The target was the small ribosomal subunit protein bS6 from Chloroflexota: MVSNYELIFIVHPSVSDEELAGEITKVSDLVAKLGGSTSEVTQWGRKKLAYPIKKSNEGNYVLAKIDLNPTKIGEFDSSLKMSNTVLRHLIVNPNN

The starting binder was an antibody Fv: VH: EVQLLESGGGLVQPGGSLRLSCAASGFTFSIYIMSWVRQAPGKGLELVSDILSNVEFAATYYSDSVKDRFTISRDDSKNTLYLQMNSLRAEDTAVYYCTVSSIDGKTYWGQGTLVTVSS VL: DIQLTQSPSSLSASVGDRVTITCRASQSLDPSGGNGIHWYQQKPGKAPKLLIYRTSRLHSGVPSRFSGSGSGTDFTLTISSLQPEDFATYYCQHGYSGPGTFGGGTKVEIK

In silico complex, binder last:
């Protein structure tokens, strides 16, 4: 049983554009490890942040759709919080 | 159905200002990228600016040709995207299109509004 | 920034011809993590219309004679049997990292 979520995550600007694909793969592999799937990945690119995060004024934005069991969202969220390269993330249920 | 309706174009003198509006319907604002794309007469398409309008994740981009002169914004309560254009130059003459992307991986376009910058 | 080079810039063709338009990216586009190439059709005085998204996916309502393919730096739009309504200008756009830039366009004209 999975639900559809929308994911935004911001990658630290020190991660090169070539390395960004690897960071996206790490996130999608984590979703897969938790029994879900990732689709419709959009690399929006480097943007100025509304406020500094970890002394960075910009970040590399990635948007994706994920399917994941709701009981696994907490574990997924915690794993992203512990990442050294993901500055910030948001998991949105588009159906409220 | 996704619909985008631009307005606010017109004739303006160099150095002048205009504000373009784009009324959006047919989708719920969440994590969608909205953009302004322009096309000068007889020329190709150029990305002017884009925005992600989430309260905590708001971010913007501007092409070098418009940076510090144009400001993109949106009012989520009115489902409306804006482009404030200041210090207009002749090379800013173009049809300006409103777009929304990443709705199921697709991009949708409005009909465009003409901006003419001329003495 | 990723630059897109379309070729040819224009071509002449007859109804029924197979037409191929190419779009070359200045650096490789990662198909697993990126949005690929989008293809648009534009007729004079009209907004661009999406034909193909993410390299090879046909937009709803687009005739099956249109197809897209490619990977890495080289991408193509193919019209298998050109129809009178297909005379237009075609643009590619990358959906990968950074500002979404457009190719210079390819005008398809009646021979």
């Amino acid at each position: 049983m999975v639900s559809n979520y929308e994911l935004i995550f911001i990658v630290h600007p020190s991660v090169s554009d070539e390395e960004l694909a690897g960071e996206i793969t790490k996130v999608s592999d984590l979703v897969a490890k938790l029994g879900g799937s990732t689709s419709e990945v959009t690399q929006w690119g480097r943007k100025k942040l509304a406020y500094p995060i970890k002394k960075s004024n910009e970040g590399n934005y990635v948007l994706a759709k994920i399917d994941l069991n709701p009981t696994k969202i907490g574990e997924f969220d915690s794993s992203l919080k512990m990442s050294n390269t993901v500055l910030r993330h948001l998991i949105v249920n588009p159906n409220n | 159905e996704v619909q985008l309706l631009e307005s606010g174009g017109g004739l303006v003198q160099p150095g002048g200002s205009l504000r373009l509006s784009c009324a959006a319907s047919g989708f719920t604002f969440s994590i969608y990228i909205m953009s302004w794309v322009r096309q000068a007469p007889g020329k190709g398409l150029e990305l002017v600016s884009d925005i992600l309008s989430n309260v905590e994740f708001a971010a913007t981009y501007y092409s070098d040709s418009v940076k510090d002169r144009f400001t993109i914004s949106r009012d989520d309560s009115k489902n409306t995207l804006y482009l404030q254009m200041n210090s207009l130059r002749a090379e800013d003459t173009a049809v300006y299109y409103c777009t929304v992307s990443s709705i199921d991986g697709k991009t949708y376009w409005g009909q465009g509004t003409l901006v003419t910058v001329s003495s | 920034d990723i630059q897109l080079t379309q070729s040819p810039s224009s071509l002449s063709a007859s109804v029924g011809d197979r037409v191929t338009i190419t779009c070359r990216a200045s650096q490789s586009l990662d198909p697993s993590g990126g949005n690929g190439i989008h293809w648009y059709q534009q007729k004079p005085g009209k907004a661009p219309k999406l034909l193909i998204y993410r390299t090879s996916r046909l937009h709803s309502g687009v005739p099956s004679r249109f197809s897209g393919s490619g990977s890495g730096t080289d991408f193509t739009l193919t019209i298998s049997s050109l129809q009178p309504e297909d005379f237009a200008t075609y643009y590619c756009q990358h959906g990968y990292s950074g500002p979404g830039t457009f190719g210079g366009g390819t005008k398809v004209e009646i021979k």

The site lay mostly on the target's β-strands, where hydrophobic I8, I10, W44, Y61, L63 and L90 sat among charged E6, E40, K47, K65 and R88. Binder residues carry H: (heavy) or L: (light), target residues have no prefix, and numbering is sequential along each chain. All structures and binding changes here were predicted, not measured.

## Step 1: H:L52I + L:S97N

H:L52, in CDR-H2, lay against W44 and Y61, while L:S97, in CDR-L3, only grazed D17. Per the model, the pair probably enhanced recognition greatly, and it became the template. The isoleucine also reached L63, and the asparagine hydrogen-bonded to D17 and, backbone to backbone, to Q43. Better hydrophobic fit and new polar contacts may both have helped.

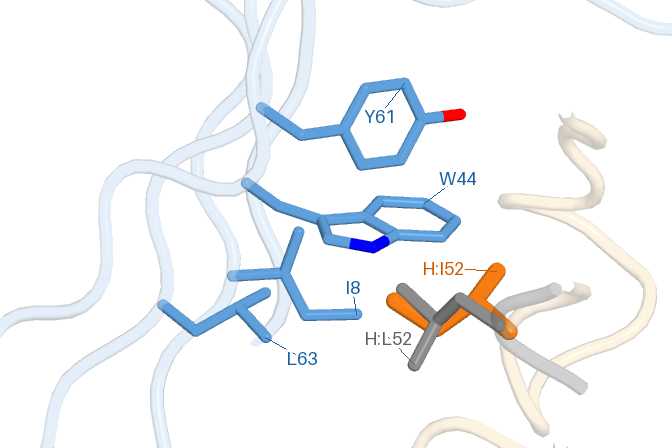
H:L52I near W44, Y61 and L63, with the old side chain gray, the new one orange and target residues blue. Dashes in these pictures mark polar contacts in a single prediction; the text goes by what most predictions agree on, which may be fewer bonds.

## Step 2: H:I52L + L:H59Q

H:I52 touched W44, Y61 and L63; L:H59, in CDR-L2, had no stable contact. According to the structural model, binding decreased sharply, so the template stayed. The pose shifted, leucine kept only Y61, and the glutamine found no partner. Isoleucine's branching close to the backbone may have suited this patch better.

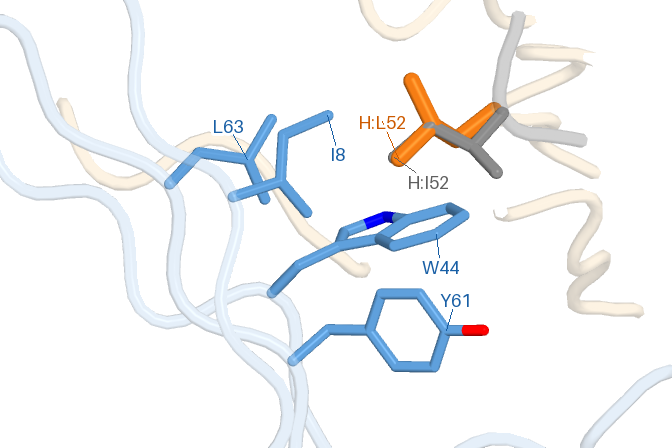
H:I52L with I8, W44, Y61 and L63.

## Step 3: H:I52L + H:A58G

The same isoleucine was changed along with H:A58, whose backbone hydrogen-bonded to that of A50. For this variant, binding probably deteriorated, and it was dropped. The binder sat differently, with leucine just brushing A50 and glycine disengaged. A more flexible loop may have compounded a poorer fit.

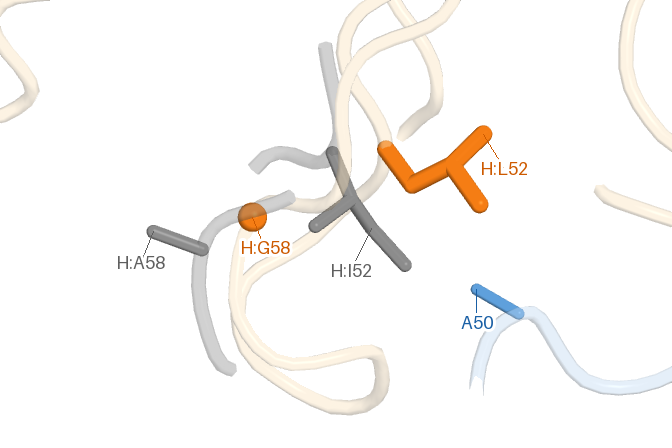
H:I52L + H:A58G near A50, with the old binder overlaid on the new pose.

## Step 4: H:F57H + L:R54D

H:F57 nestled among I8, I10, R88, H89 and L90. L:R54 formed a salt bridge with E40 and hydrogen bonds to T42 and the E40 and V41 backbone. Per the model, the pair probably impaired recognition severely, and the template stood. No reliable placement emerged, so any explanation is tentative, but aspartate could have repelled E40.

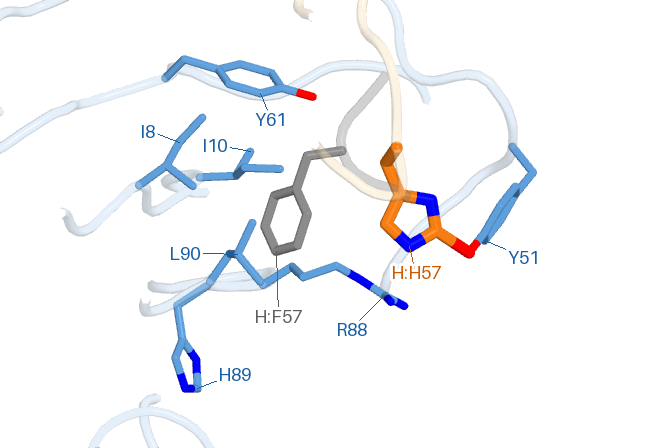
H:F57H with I8, I10, R88, H89 and L90.

## Step 5: H:F29E + H:F57R

H:F29, in CDR-H1, skimmed E6, and H:F57 filled its site by I8 and L90. According to the structural model, binding was essentially unaffected, and the template was kept. The glutamate lay near like-charged E6, and the arginine rested on Y51 instead. New contacts elsewhere, including H:I31 with V92, may have compensated; the phenylalanine was apparently not indispensable.

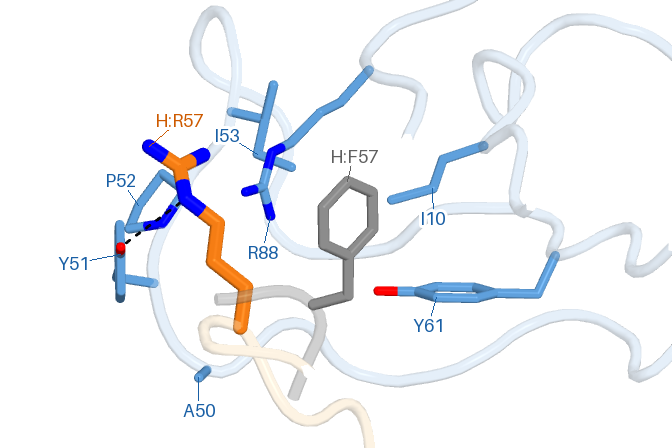
H:F57R with I10, Y51, Y61 and R88.

## Step 6: H:D50L + H:F57W

Here H:F57 was changed with H:D50, which touched and hydrogen-bonded to W44 and formed a salt bridge with K47. Binding probably deteriorated for this variant, which was set aside. Tryptophan kept much of the old site and added Y51 and Y61, whereas leucine merely leaned on W44. Losing the aspartate's polar bonds was a plausible cost.

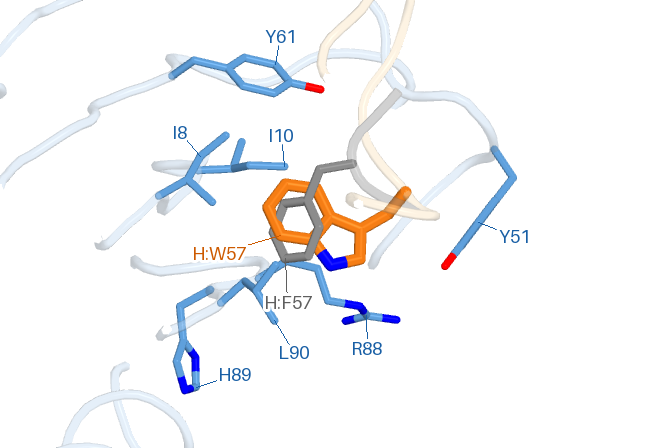
H:F57W with I8, I10, Y51, Y61 and R88.

## Step 7: H:N54F + L:R54I

H:N54 rested on L90, and L:R54 held the E40–T42 stretch. Per the model, the pair probably impaired recognition, and it was not kept. Phenylalanine still met L90, but isoleucine lost the target, presumably because a hydrocarbon side chain could replace neither arginine's charge nor its hydrogen bonds.

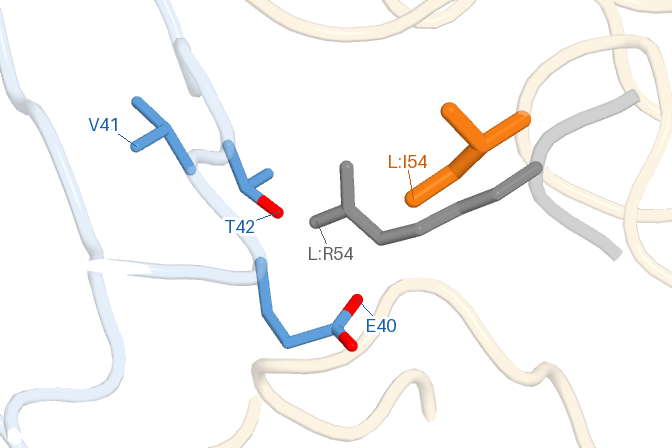
L:R54I with E40, V41 and T42.

## Step 8: H:F29I + L:G34L

H:F29 lay at the edge of E6, and L:G34, in CDR-L1, at the edge of V41. According to the structural model, binding decreased, so the template remained. Isoleucine grazed P94, while leucine reached I24, V41 and Q43. Salt bridges from H:E56 to R88 and H:D104 to K65 disappeared, perhaps outweighing the added packing.

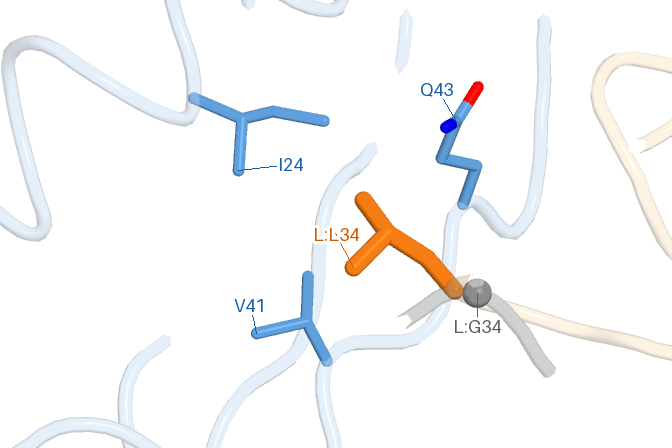
L:G34L with I24, V41 and Q43.

## Step 9: H:D104S + L:G33Y

H:D104, in CDR-H3, paired with K65 but also pressed against acidic E40; L:G33 hardly reached V41. For this variant, binding probably improved, and it became the template. Serine hydrogen-bonded to both E40 and K65, while tyrosine covered helix residues A21 and I24 and made a backbone hydrogen bond to Q43. Relief of charge repulsion and extra buried surface could each have contributed.

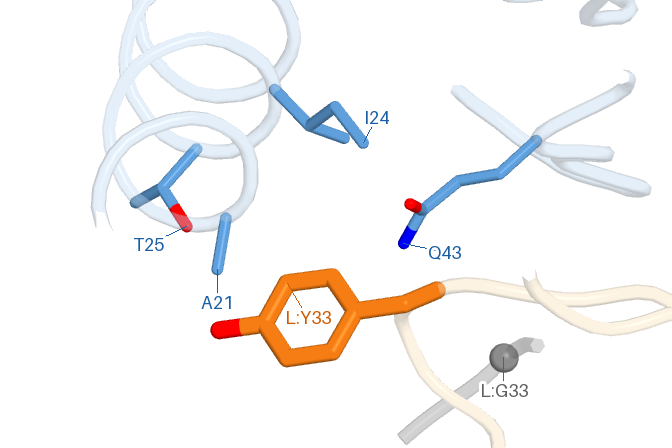
L:G33Y with A21, I24, T25 and Q43, with the old binder overlaid on the new pose.

## Step 10: H:S30Q + H:I31R

H:S30 touched P94. H:I31 lay against E6, I8 and V92, its backbone hydrogen-bonding to E6. Per the model, the pair probably impaired recognition severely, and it was discarded. Glutamine lost contact, and arginine bridged to E6 and touched P94 but left I8 and V92. The new charge pair seemingly could not repay the lost packing and hydrogen bonds.

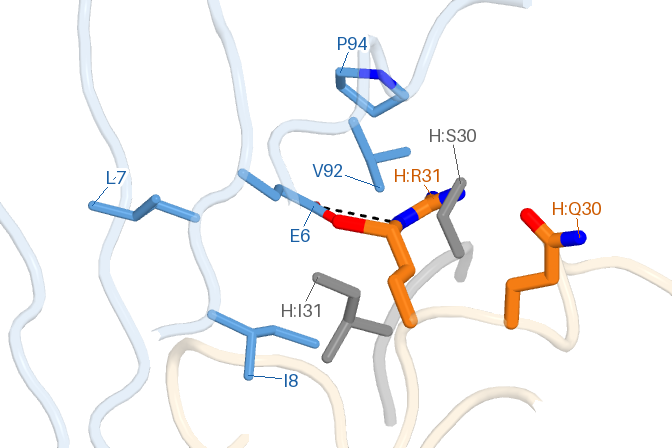
H:S30Q + H:I31R with E6, I8, V92 and P94.

## Step 11: H:I31Y + H:E56L

H:I31, seated by E6, I8 and V92, was changed with H:E56, which held R88 through a salt bridge and a backbone hydrogen bond. According to the structural model, binding decreased, and the template stayed. Tyrosine kept I8 and V92 but lost E6, and leucine moved to I8, W44 and Y61. Greasy contacts may have been a poor exchange for polar ones.

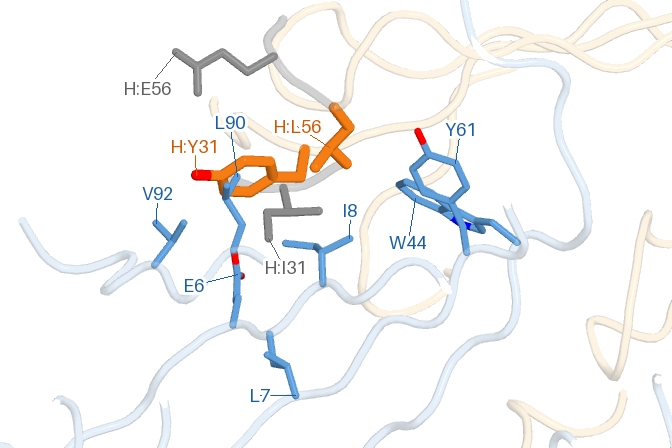
H:I31Y + H:E56L with E6, I8, W44, Y61 and V92.

## Step 12: H:D50G + H:A59G

H:D50 engaged W44 and K47, and H:A59 sat against K47 and Y61. Binding probably deteriorated for this variant, which was not retained. H:G50 scarcely met W44, and H:G59 offered only a backbone hydrogen bond to Y61. Removing both side chains likely left W44 and K47 poorly held.

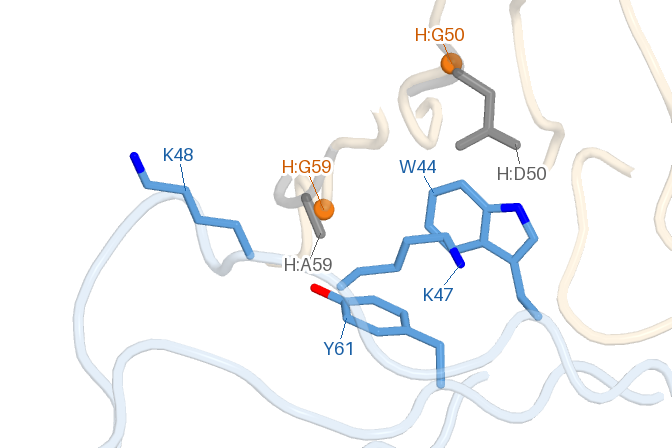
H:D50G + H:A59G with W44, K47 and Y61.

## Step 13: H:I103W + L:Y96R

H:I103, in CDR-H3, fitted among E6, L63, A64 and K65, while L:Y96 brushed Q43. Per the model, the pair probably impaired recognition greatly, leaving the template in place. Tryptophan retained only L63, arginine skimmed D17 and Q43, and neighboring H:S104 lost its bond to E40. The indole ring may have been too bulky.

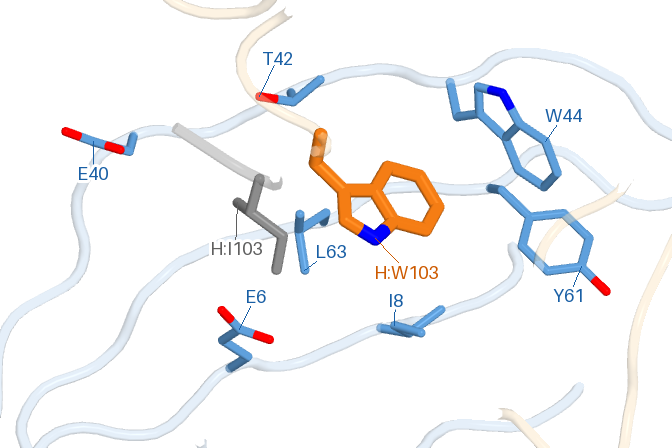
H:I103W with E6, E40 and L63.

## Step 14: H:D50V + H:E56Y

These acidic residues paired with K47 and R88, respectively. According to the structural model, binding decreased steeply, and the variant was dropped. Valine had no lasting contact. Tyrosine settled on I8 and L90 as H:F57 left them, suggesting that the rings competed for one patch while both salt bridges were forfeited.

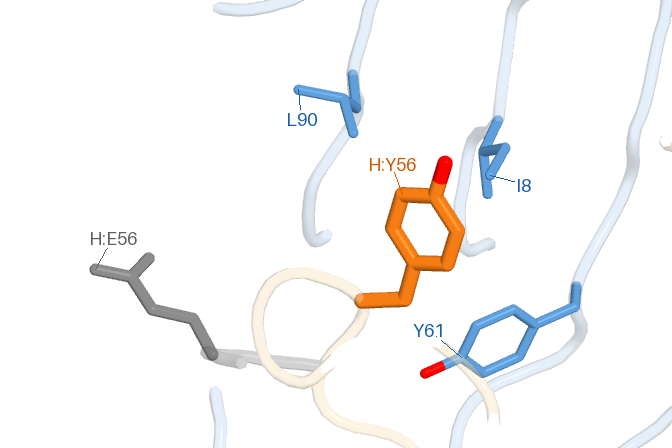
H:E56Y with I8, Y61 and L90, with the old binder overlaid on the new pose.

## Step 15: H:S30W + H:D50F

H:S30 rested on P94, and H:D50 bonded to W44 and K47. For this variant, binding probably deteriorated greatly, so the template stood. Tryptophan reached V92, but phenylalanine engaged nothing. Like leucine, glycine and valine before it, it lacked the carboxylate that this position seemed to need.

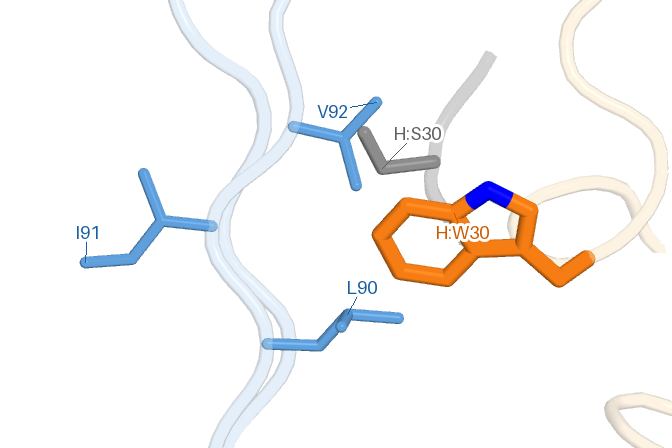
H:S30W with L90, I91 and V92, with the old binder overlaid on the new pose.

## Step 16: H:I52M + H:I103R

H:I52 lay on W44 and Y61, and H:I103 on E6 and L63–K65. Per the model, the pair probably impaired recognition severely, and it was not adopted. The complex could not be placed with confidence. Long, flexible side chains may have fitted poorly, and arginine could have been repelled by K65.

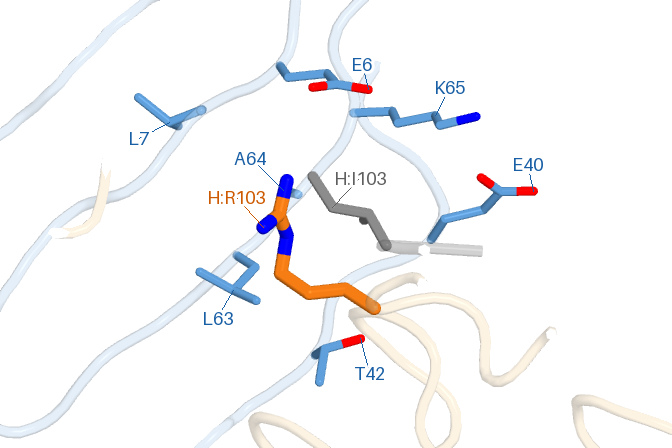
H:I103R near E6, L63, A64 and K65, with the variant overlaid on the template's pose.

## Step 17: H:I31M + H:E56K

H:I31 contacted E6, I8 and V92, and H:E56 paired with R88. According to the structural model, binding decreased, and the template remained. Methionine kept the packing but not the backbone bond to E6; lysine kept the backbone bond to R88 but not the salt bridge. Placing like charges together probably added to the cost.

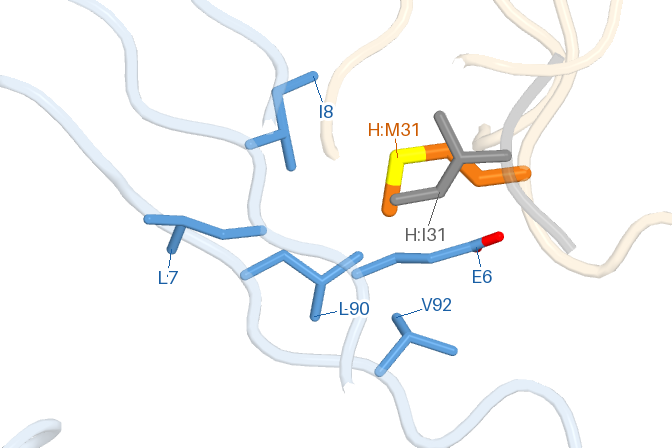
H:I31M with E6, I8 and V92.

## Step 18: L:H59Q + L:G100Y

Neither L:H59 nor L:G100, in CDR-L3, had a persistent target contact. For this variant, binding probably improved, and it became the template. Glutamine remained uninvolved, while tyrosine settled against W44, although hydrogen bonds from L:N35 to T42 and L:N97 to D17 were lost. The aromatic contact was the likelier source of the gain, though neither change was tested alone.

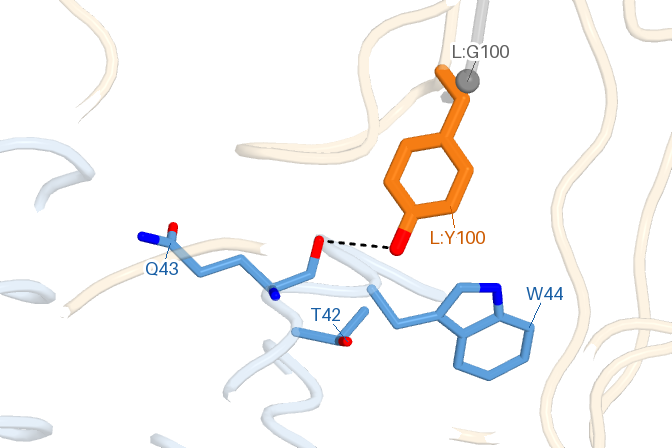
L:G100Y with T42, Q43 and W44.

## The best design

The step 18 variant was best overall, with a confidently modelled interface and predicted binding far better than at the start. It carried H:L52I + H:D104S + L:G33Y + L:H59Q + L:S97N + L:G100Y.

Its sequence was: VH: EVQLLESGGGLVQPGGSLRLSCAASGFTFSIYIMSWVRQAPGKGLELVSDIISNVEFAATYYSDSVKDRFTISRDDSKNTLYLQMNSLRAEDTAVYYCTVSSISGKTYWGQGTLVTVSS VL: DIQLTQSPSSLSASVGDRVTITCRASQSLDPSYGNGIHWYQQKPGKAPKLLIYRTSRLQSGVPSRFSGSGSGTDFTLTISSLQPEDFATYYCQHGYNGPYTFGGGTKVEIK

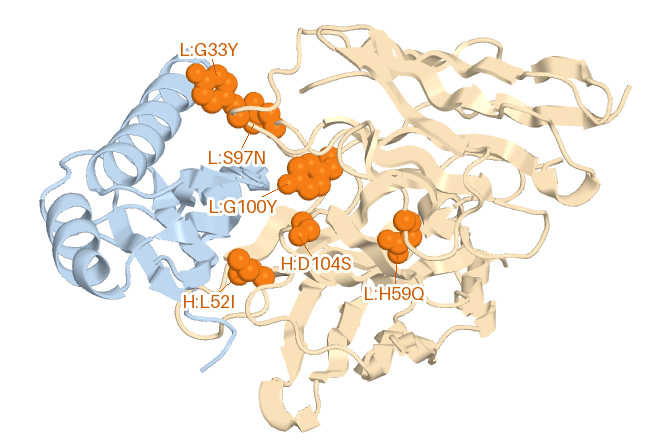
The final complex, with the target pale blue, the binder pale orange and side chains that differ from the start as orange spheres.

## What the target wanted

Because changes came in pairs, preferences at single positions remain inferences. The predictions favored compact, branched hydrophobic side chains on the sheet: H:I31 by I8 and V92, H:I52 on W44 and Y61, and H:I103 by L63. H:F57 covered I8, I10 and L90, although one arginine variant there fared about as well.

Around that packing, the predictions favored matched polar partners: H:D50 for W44 and K47, H:E56 near R88, L:R54 and L:R57 for E40, and a small neutral hydroxyl at H:S104 between E40 and K65. They also favored tyrosine in place of glycine at L:33 and L:100, reaching the helix and W44, while H:A58, H:T60 and L:G98 supplied backbone hydrogen bonds to A50, K48 and Q43.

They argued against removing or reversing the charges at H:50, H:56 and L:54, and against swapping the three isoleucines for larger or differently shaped residues. Added bulk tended to accompany predicted gains where it reached new surface and left the main polar anchors in place.